# Recognition of a DUF503 domain-containing protein by a helical minibinder

The starting design is an 82-residue minibinder that lays its first two helices against the strands and adjoining loops of its target, a DUF503 domain-containing protein. All structures and effects on binding described here are computed predictions, not laboratory measurements.

Target sequence: MPSLLIMVIGACTIELYLHDPDTLKDKRSVLKGLLARLCKEFTISAAEVGLHDAHHAATIGCAIVSTSAAHAQNLLDHVVAWIETNRPDLDVVDHHIEIIHFSSASGE

Starting binder sequence: SARENVKRLARLYRVLKRRGLSEEEAYKELRDIAANYLKDDPELLRYFSGEDATEITDEGFDRLYERIKEEAERMEAEEAAQ

A model of the two together, with the target as the first chain:
Amino acid sequence: MPSLLIMVIGACTIELYLHDPDTLKDKRSVLKGLLARLCKEFTISAAEVGLHDAHHAATIGCAIVSTSAAHAQNLLDHVVAWIETNRPDLDVVDHHIEIIHFSSASGE
Amino acid sequence: SARENVKRLARLYRVLKRRGLSEEEAYKELRDIAANYLKDDPELLRYFSGEDATEITDEGFDRLYERIKEEAERMEAEEAAQ
């Protein structure tokens, strides 16, 4: 049998409250900076994924490819914690993490 | 789902209160933000504003706001019991 390939995708949604922005343009500028910093610090893909028209709220999503569910979970936990620690101007209202398992081995 | 969106709004209400917003300020913030949830939750919109509604009514949001506060109180009680 060929070697079993273990691949997971860790996905996370993070709901944010943003007290400071006055306009949607200001909110989007704050989010652009946050997303860029997260991608740099954690080597993840990240984007705004919801509440696009709310002035003081946003949902962001991020994702990582890994060979370890534990690594993906821990990394995404650290992303949330990093925001809580490094962005006191933002509130993490809630978050949700899912680990999606992939296998390339033929058969079951 | 409608239940999950009420829970999300209740968590947001708790954040707003911890930030020191008055009830009046929290009401206004939640009305703005809830409009965004309702665009993607027709079950919740229909429950509070009627079968053919395209946006929540003032009366509908008043009822939703009370439901949000009830859920937030439940969350507080659960947290305190732990």

On binder helix 1, Leu12, Val15 and Leu16 cover a patch around target Tyr17 and Val93. Beside them, binder Arg8, Arg11 and Arg19 form salt bridges with target Glu15, Asp94 and Asp91, respectively.

On helix 2, Glu29 hydrogen-bonds to target His56, Ile33 rests on target Ala57, and Asn36 lies against target Asp53 and Ala54. Further along, binder Tyr37 meets target Leu51, and binder Lys39 pairs with target Asp53.

Each variant is compared with the parent sequence, the best design up to that point. Residues belong to the binder unless assigned to the target.

## p.Arg14Val/p.Val15His/p.Asn36Ala/p.Tyr47Ala

Relative to the starting design, these edits are predicted to favor complex formation. Val15 offers only nonpolar contact to target Tyr17, Asp91 and Val93, whereas His15 stays against the latter two and hydrogen-bonds to the aspartate. Ala36 gives up the asparagine's hydrogen bond to the backbone of target Ala54 and fits against target Leu51 and Ala54. Positions 14 and 47 have no lasting contact before or after.

Elsewhere, Asp32 gains hydrogen bonds to target His55, and Arg19 trades a bond to the backbone of target Pro88 for contact with target Tyr17. A polar partner for target Asp91 plausibly helps, although no edit is isolated. All four are carried forward.

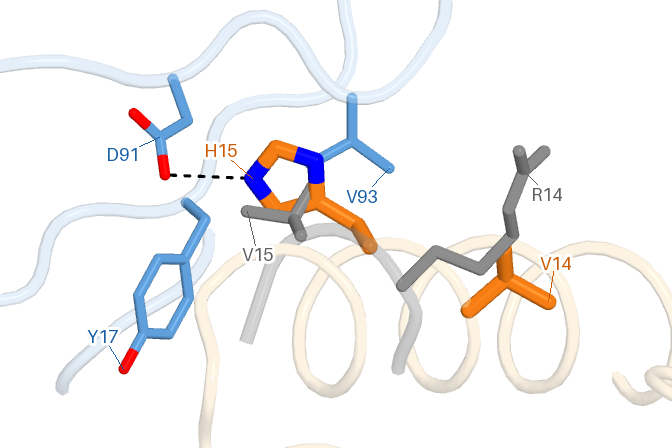
The p.Val15His/p.Arg14Val edits with target Tyr17, Asp91 and Val93, showing old side chains in gray, new ones in orange and target residues in blue. Only one of the repeated predictions is pictured each time, with dashes for its possible hydrogen bonds; the discussion ignores those that don't recur across predictions.

## p.Glu29Leu/p.Asp32Tyr/p.Ala36Trp/p.Tyr37Ile

The complex bearing these edits is expected to be far looser than with the parent sequence. In the parent, Glu29 hydrogen-bonds to target Tyr17 and His56, Asp32 bonds to target His55, and Ala36 and Tyr37 both touch target Leu51. The variant cannot be placed reliably, so its contacts are unknown. Removing two carboxylates while forcing an indole into an alanine's space may be responsible. The edits are dropped.

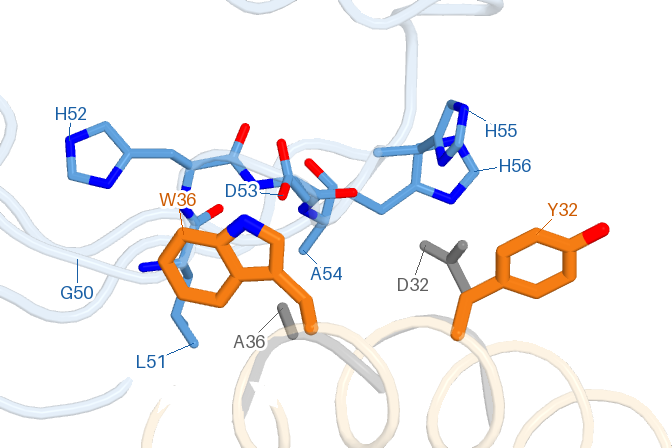
The p.Ala36Trp/p.Asp32Tyr edits, overlaid on the parent's pose beside target Gly50 through His56.

## p.His15Tyr/p.Glu29Asn

Within the binder, this pair of changes sharply decreases predicted affinity. Both remove hydrogen-bonding side chains: His15 serves target Asp91, and Glu29 serves target Tyr17 and His56. No dependable arrangement of the complex emerges, so it is only an inference that tyrosine is too long for one site or asparagine too short for the other. The parent sequence stands.

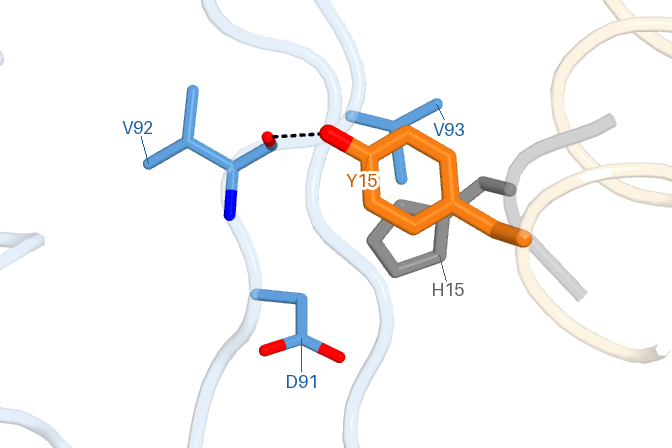
The p.His15Tyr edit with target Asp91, Val92 and Val93.

## p.Leu12Phe/p.Asp40Glu

With these edits, affinity for the target is expected to increase. Leu12 touches target Tyr17 and Val93, while the larger Phe12 spans target Glu15, Leu51, Ala57 and Val93, linking the patches covered by the two helices. Asp40 has no stable partner, but Glu40, one methylene longer, hydrogen-bonds to the backbone of target Leu51. Broader packing, longer reach or both could account for the gain, and both edits enter the parent sequence.

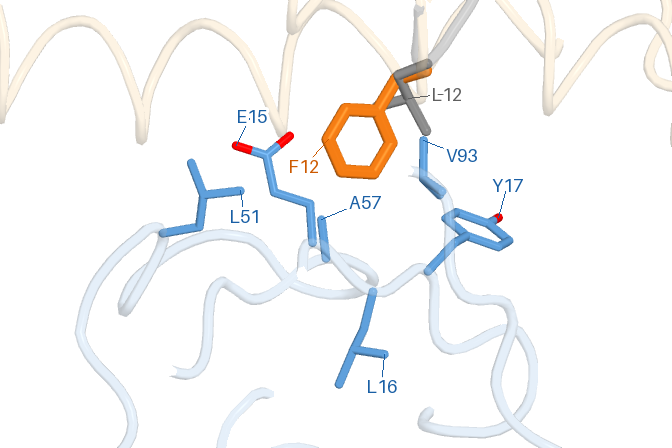
The p.Leu12Phe edit among target Glu15, Tyr17, Leu51, Ala57 and Val93.

## p.Arg8Asn/p.Arg19Phe/p.Ala36Leu/p.Tyr37Ile

Relative to the parent sequence, this combination is predicted to strongly disfavor complex formation. It removes the arginines that pair with target Glu15 and Asp91, and it reshapes two side chains lying against target Leu51. Lost charge pairing and crowding at position 36 are reasonable suspects, but the modelled placement is too uncertain to show either. None of the edits is kept.

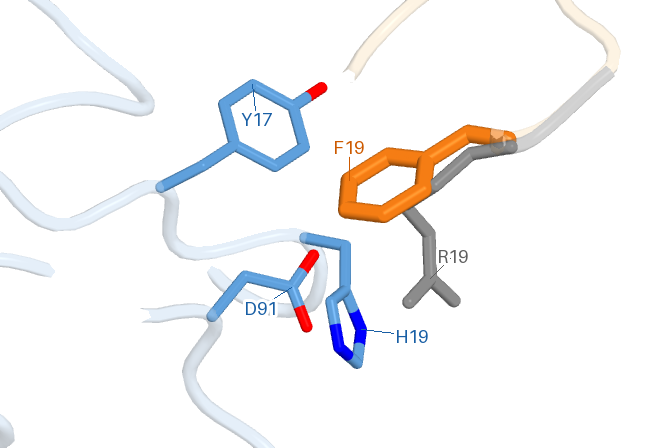
The p.Arg19Phe edit, overlaid on the parent's pose with target Tyr17, His19 and Asp91.

## p.Arg3Glu/p.Leu21Met/p.Glu29Arg/p.Glu40Asp

This variant's modelled complex is likely looser than the parent's. Arg29 keeps the hydrogen bond to target Tyr17 but lacks the one Glu29 makes to target His56, and Asp40 no longer reaches the backbone of target Leu51. Position 3 stays out of contact, while Met21 merely grazes target Tyr17. The lost hydrogen bonds offer the simplest explanation, and the variant is set aside.

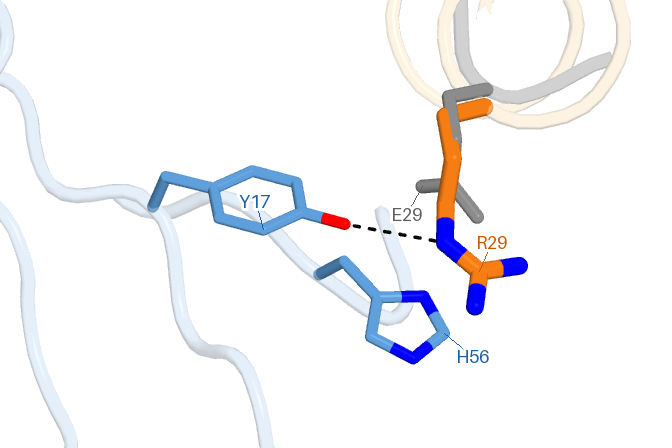
The p.Glu29Arg edit with target Tyr17 and His56.

## p.Leu16Phe/p.Arg19Glu/p.Ala36Leu/p.Glu40Val

Together, these changes greatly decrease the binder's computed affinity. No trustworthy pose results, leaving the parent's contacts as the only guide. Glu19 would set a negative charge beside target Asp91, and the Val40 side chain cannot hydrogen-bond to the backbone of target Leu51. Phe16 would add bulk at target Tyr17, as would Leu36 near target Ala54. The parent sequence is retained.

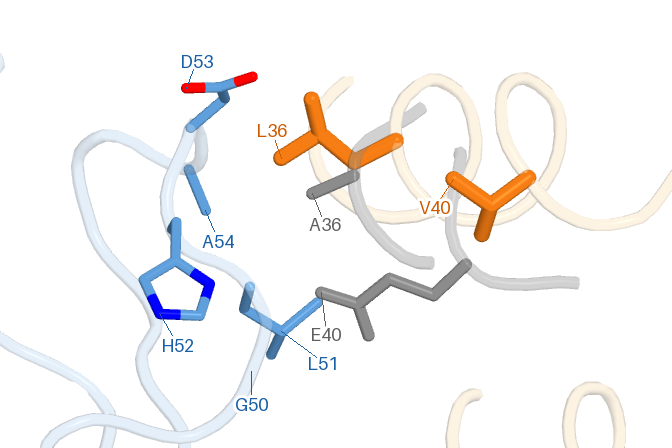
The p.Ala36Leu/p.Glu40Val edits beside target Gly50 through Ala54.

## p.Arg19Ala/p.Ile33Phe

With this pair, affinity is predicted to fall steeply. Ala19 loses the arginine's salt bridge to target Asp91 and its contact with target His19. Phe33 sits on target Leu51 and Ala57, as Ile33 does, but Phe12 loses touch with target Glu15 and Leu51, suggesting that the two rings compete for space. Glu29 also stops packing against target Tyr17. New contacts from Glu40 to target Gly50 and His52 apparently fail to compensate, and both edits are discarded.

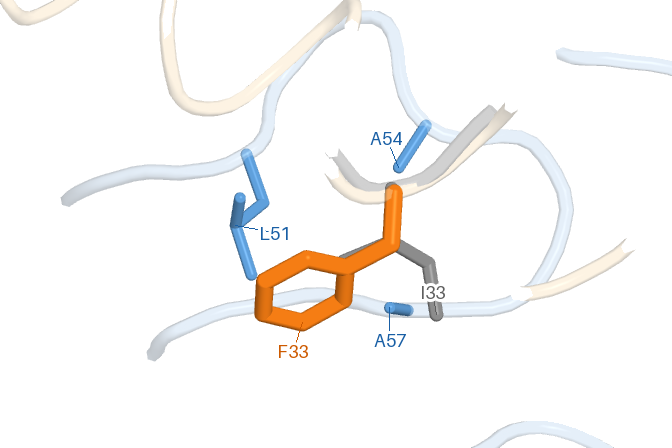
The p.Ile33Phe edit with target Leu51, Ala54 and Ala57.

## p.Ala36Asn/p.Lys39Gly

The complex carrying these edits is predicted to be looser than with the parent sequence. Asn36 preserves the alanine's packing and adds hydrogen bonds to the backbone of target His52, Asp53 and Ala54, while Gly39 forfeits the salt bridge to target Asp53. Extra hydrogen bonds need not bring a net gain, since an amide must shed water to form them. Glycine may also weaken the helix. Neither edit is carried forward.

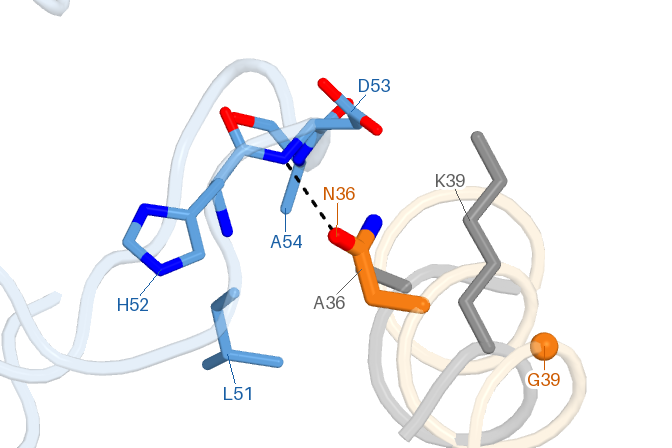
The p.Ala36Asn/p.Lys39Gly edits beside target Leu51 through Ala54.

## p.His15Arg/p.Asp32Gln

These changes markedly lower the binder's predicted affinity. Arg15 bonds to the backbone of target Val92, abandoning the histidine's contacts with target Asp91 and Tyr17. Gln32 bonds to the backbone of target Asp53 and His55 but loses the aspartate's bond to that histidine's side chain. The longer residues seem to overshoot their original partners, and the parent sequence stays.

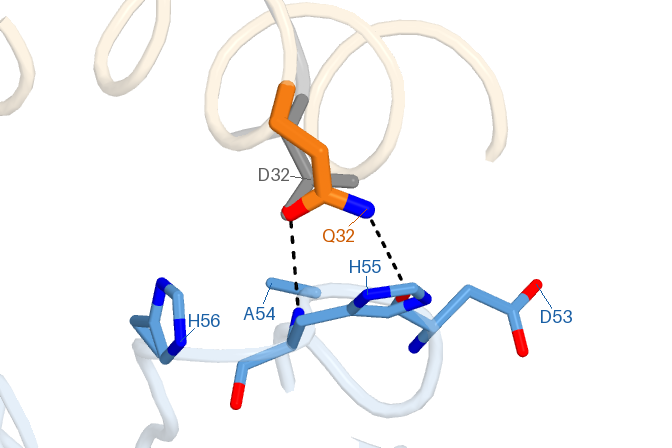
The p.Asp32Gln edit beside target Asp53 through His56.

## p.Leu21Lys

With p.Leu21Lys, predicted affinity stays about where it is. Leu21 lies in a binder loop without a persistent target contact, and Lys21 only brushes target Tyr17, consistent with a peripheral position. Glu40 picks up contacts with target Gly50 and His52, to no evident benefit. The edit is not adopted.

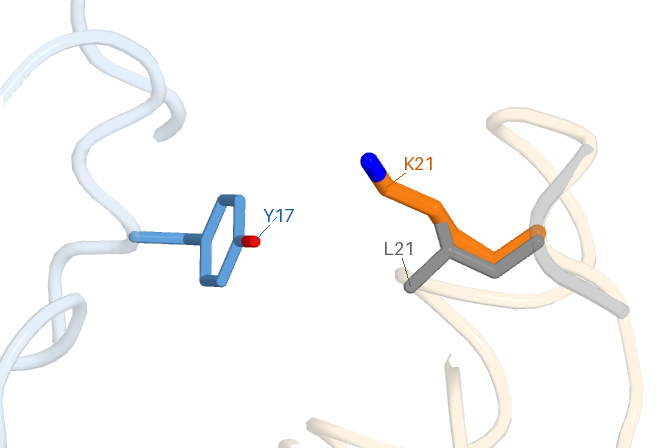
The p.Leu21Lys edit with target Tyr17.

## p.Arg11Thr/p.Phe12Tyr

Relative to the parent sequence, this pair seems to leave modelled complex formation essentially unaffected. Thr11 touches target Val93 and Asp94 but cannot replace the arginine's salt bridge to the latter. Tyr12 retains the ring's packing and adds hydrogen bonds to target Glu15 and the backbone of target Leu16 and Ala58. Glu40 again gains target Gly50 and His52. Gains and losses may cancel, or each may be small. The parent is unchanged.

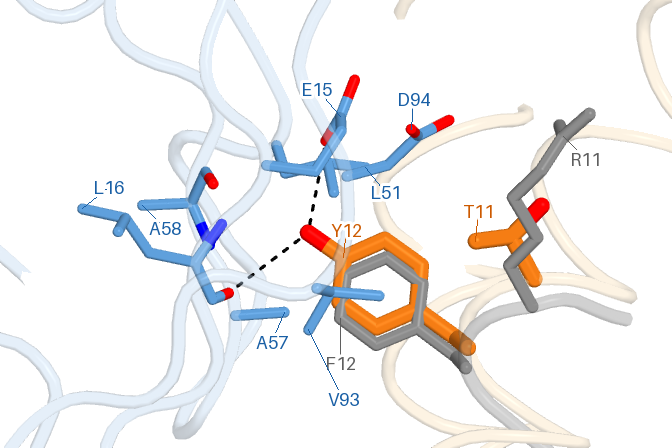
The p.Phe12Tyr/p.Arg11Thr edits with target residues including Glu15, Leu16, Ala58, Val93 and Asp94.

## p.Leu16Ala/p.Asp32Asn

The resulting complex is expected to be much looser than the parent's. Ala16 is too short to reach target Tyr17, which also loses its packing with Glu29. Asn32 keeps the bond to the backbone of target His55 but not the one to its side chain. Uncovering the tyrosine and removing a charged partner from the histidine could each be costly. Both edits are dropped.

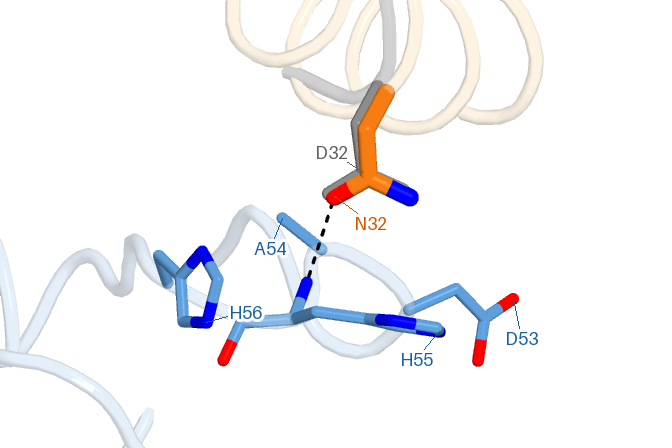
The p.Asp32Asn edit beside target Asp53 through His56.

## p.Leu38Ala

Within the binder, p.Leu38Ala increases predicted affinity. Neither leucine nor alanine at this helix 2 position makes lasting contact with the target. Glu40 gains packing against target Gly50 and a hydrogen bond to the backbone of target His52, but the same additions occur in variants that do not improve. The contacts therefore leave the gain unexplained. The edit joins the parent sequence.

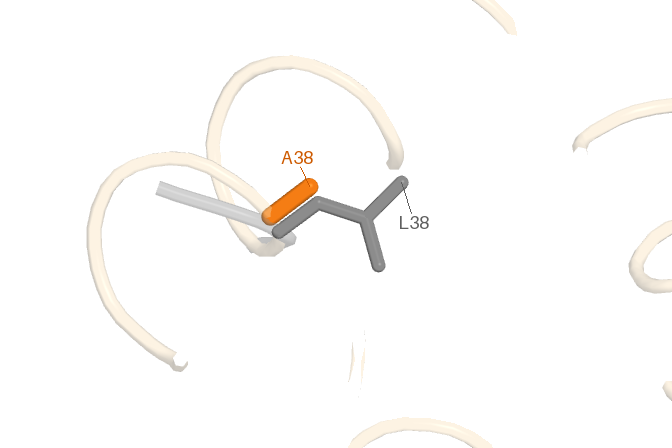
The p.Leu38Ala edit, with no target residue near enough to be drawn.

## p.Leu16Phe/p.Asp32Ile

With these edits, affinity is expected to decrease. Phe16 lies against target Tyr17, as leucine does. Ile32, however, has no polar group to replace the aspartate's hydrogen bonds to target His55, and it scarcely reaches that residue. This is the likelier cause, although the edits are not separated. Neither is kept.

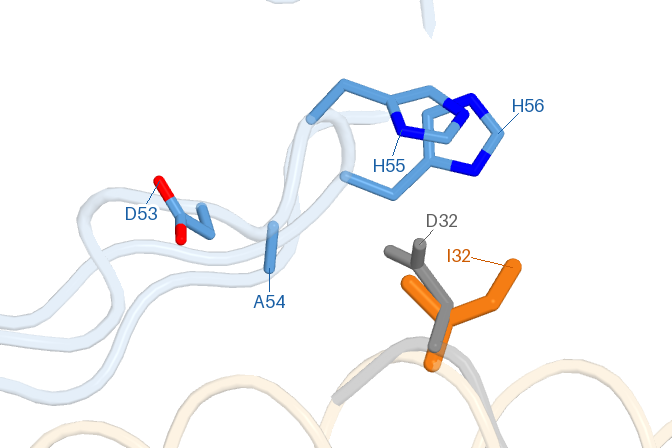
The p.Asp32Ile edit beside target Asp53 through His56.

## p.Phe12Tyr/p.Leu16Trp/p.Arg19Gln/p.Asp32His

Relative to the parent sequence, this set is predicted to heavily disfavor complex formation. Trp16 still covers target Tyr17, but Tyr12 lacks the phenylalanine's contact with target Leu51, Gln19 loses the salt bridge to target Asp91, and His32 disengages from target His55. Glu29 also loses its packing on target Tyr17 and its bond to target His56, while Ala36 parts from target Asp53. Both helices appear less well seated, and the variant is discarded.

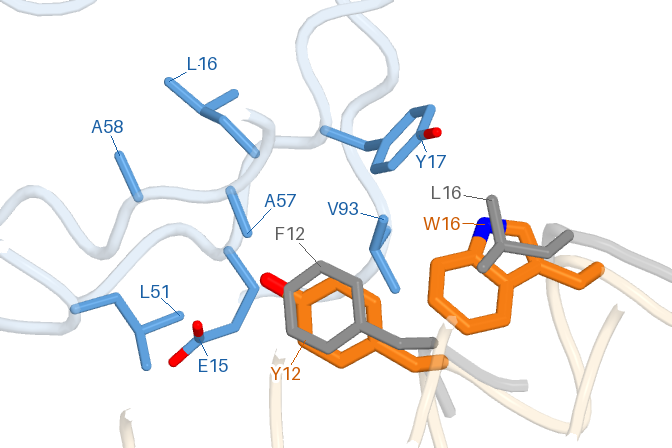
The p.Phe12Tyr/p.Leu16Trp edits with target residues including Glu15, Tyr17, Leu51, Ala57 and Val93.

## The final design

The best design carries p.Leu12Phe/p.Arg14Val/p.Val15His/p.Asn36Ala/p.Leu38Ala/p.Asp40Glu/p.Tyr47Ala. It is predicted to bind far better than the starting design, and its interface is modelled with confidence.

Final binder sequence: SARENVKRLARFYVHLKRRGLSEEEAYKELRDIAAAYAKEDPELLRAFSGEDATEITDEGFDRLYERIKEEAERMEAEEAAQ

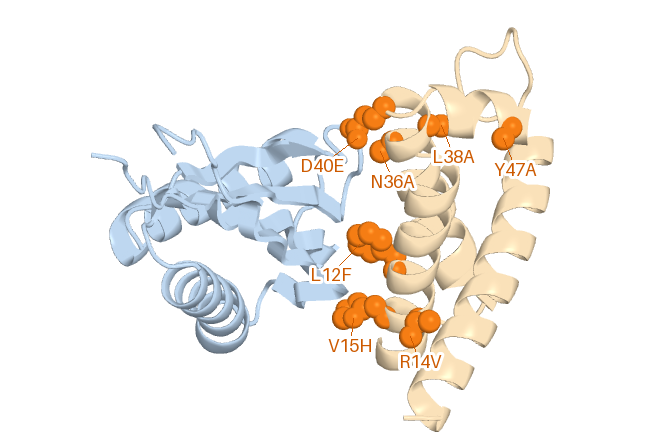
The whole final complex, with the target in pale blue, the binder in pale orange and side chains that differ from the start as orange spheres.

## What this target wants from a binder

The predictions favor a nonpolar center bordered by polar side chains of matching length and charge. Because most edits come in groups, the preferences at individual positions are inferences.

At the center, they favor an aromatic ring at binder position 12 that spans target Leu51, Ala57 and Val93. Phenylalanine serves, and tyrosine appears tolerable in one setting. Leu16 covers target Tyr17, while Ile33, a small Ala36 and Tyr37 gather around target Leu51.

At the border, His15 and Arg19 engage target Asp91, Glu29 bonds to target Tyr17 and His56, and Asp32 holds target His55. Every variant that replaces one of these four fares worse. Lys39 pairs with target Asp53, and Glu40 has the reach for the backbone of target Leu51 and His52. The salt bridge from Arg11 to target Asp94 appears more negotiable. Away from the contacts, alanine is favored over leucine at position 38.

The predictions argue against bulk at position 36, an aromatic ring at 33, truncation at 16, and exchanging the side-chain bonds to target Asp53, His55 or Asp91 for additional bonds to the target's backbone.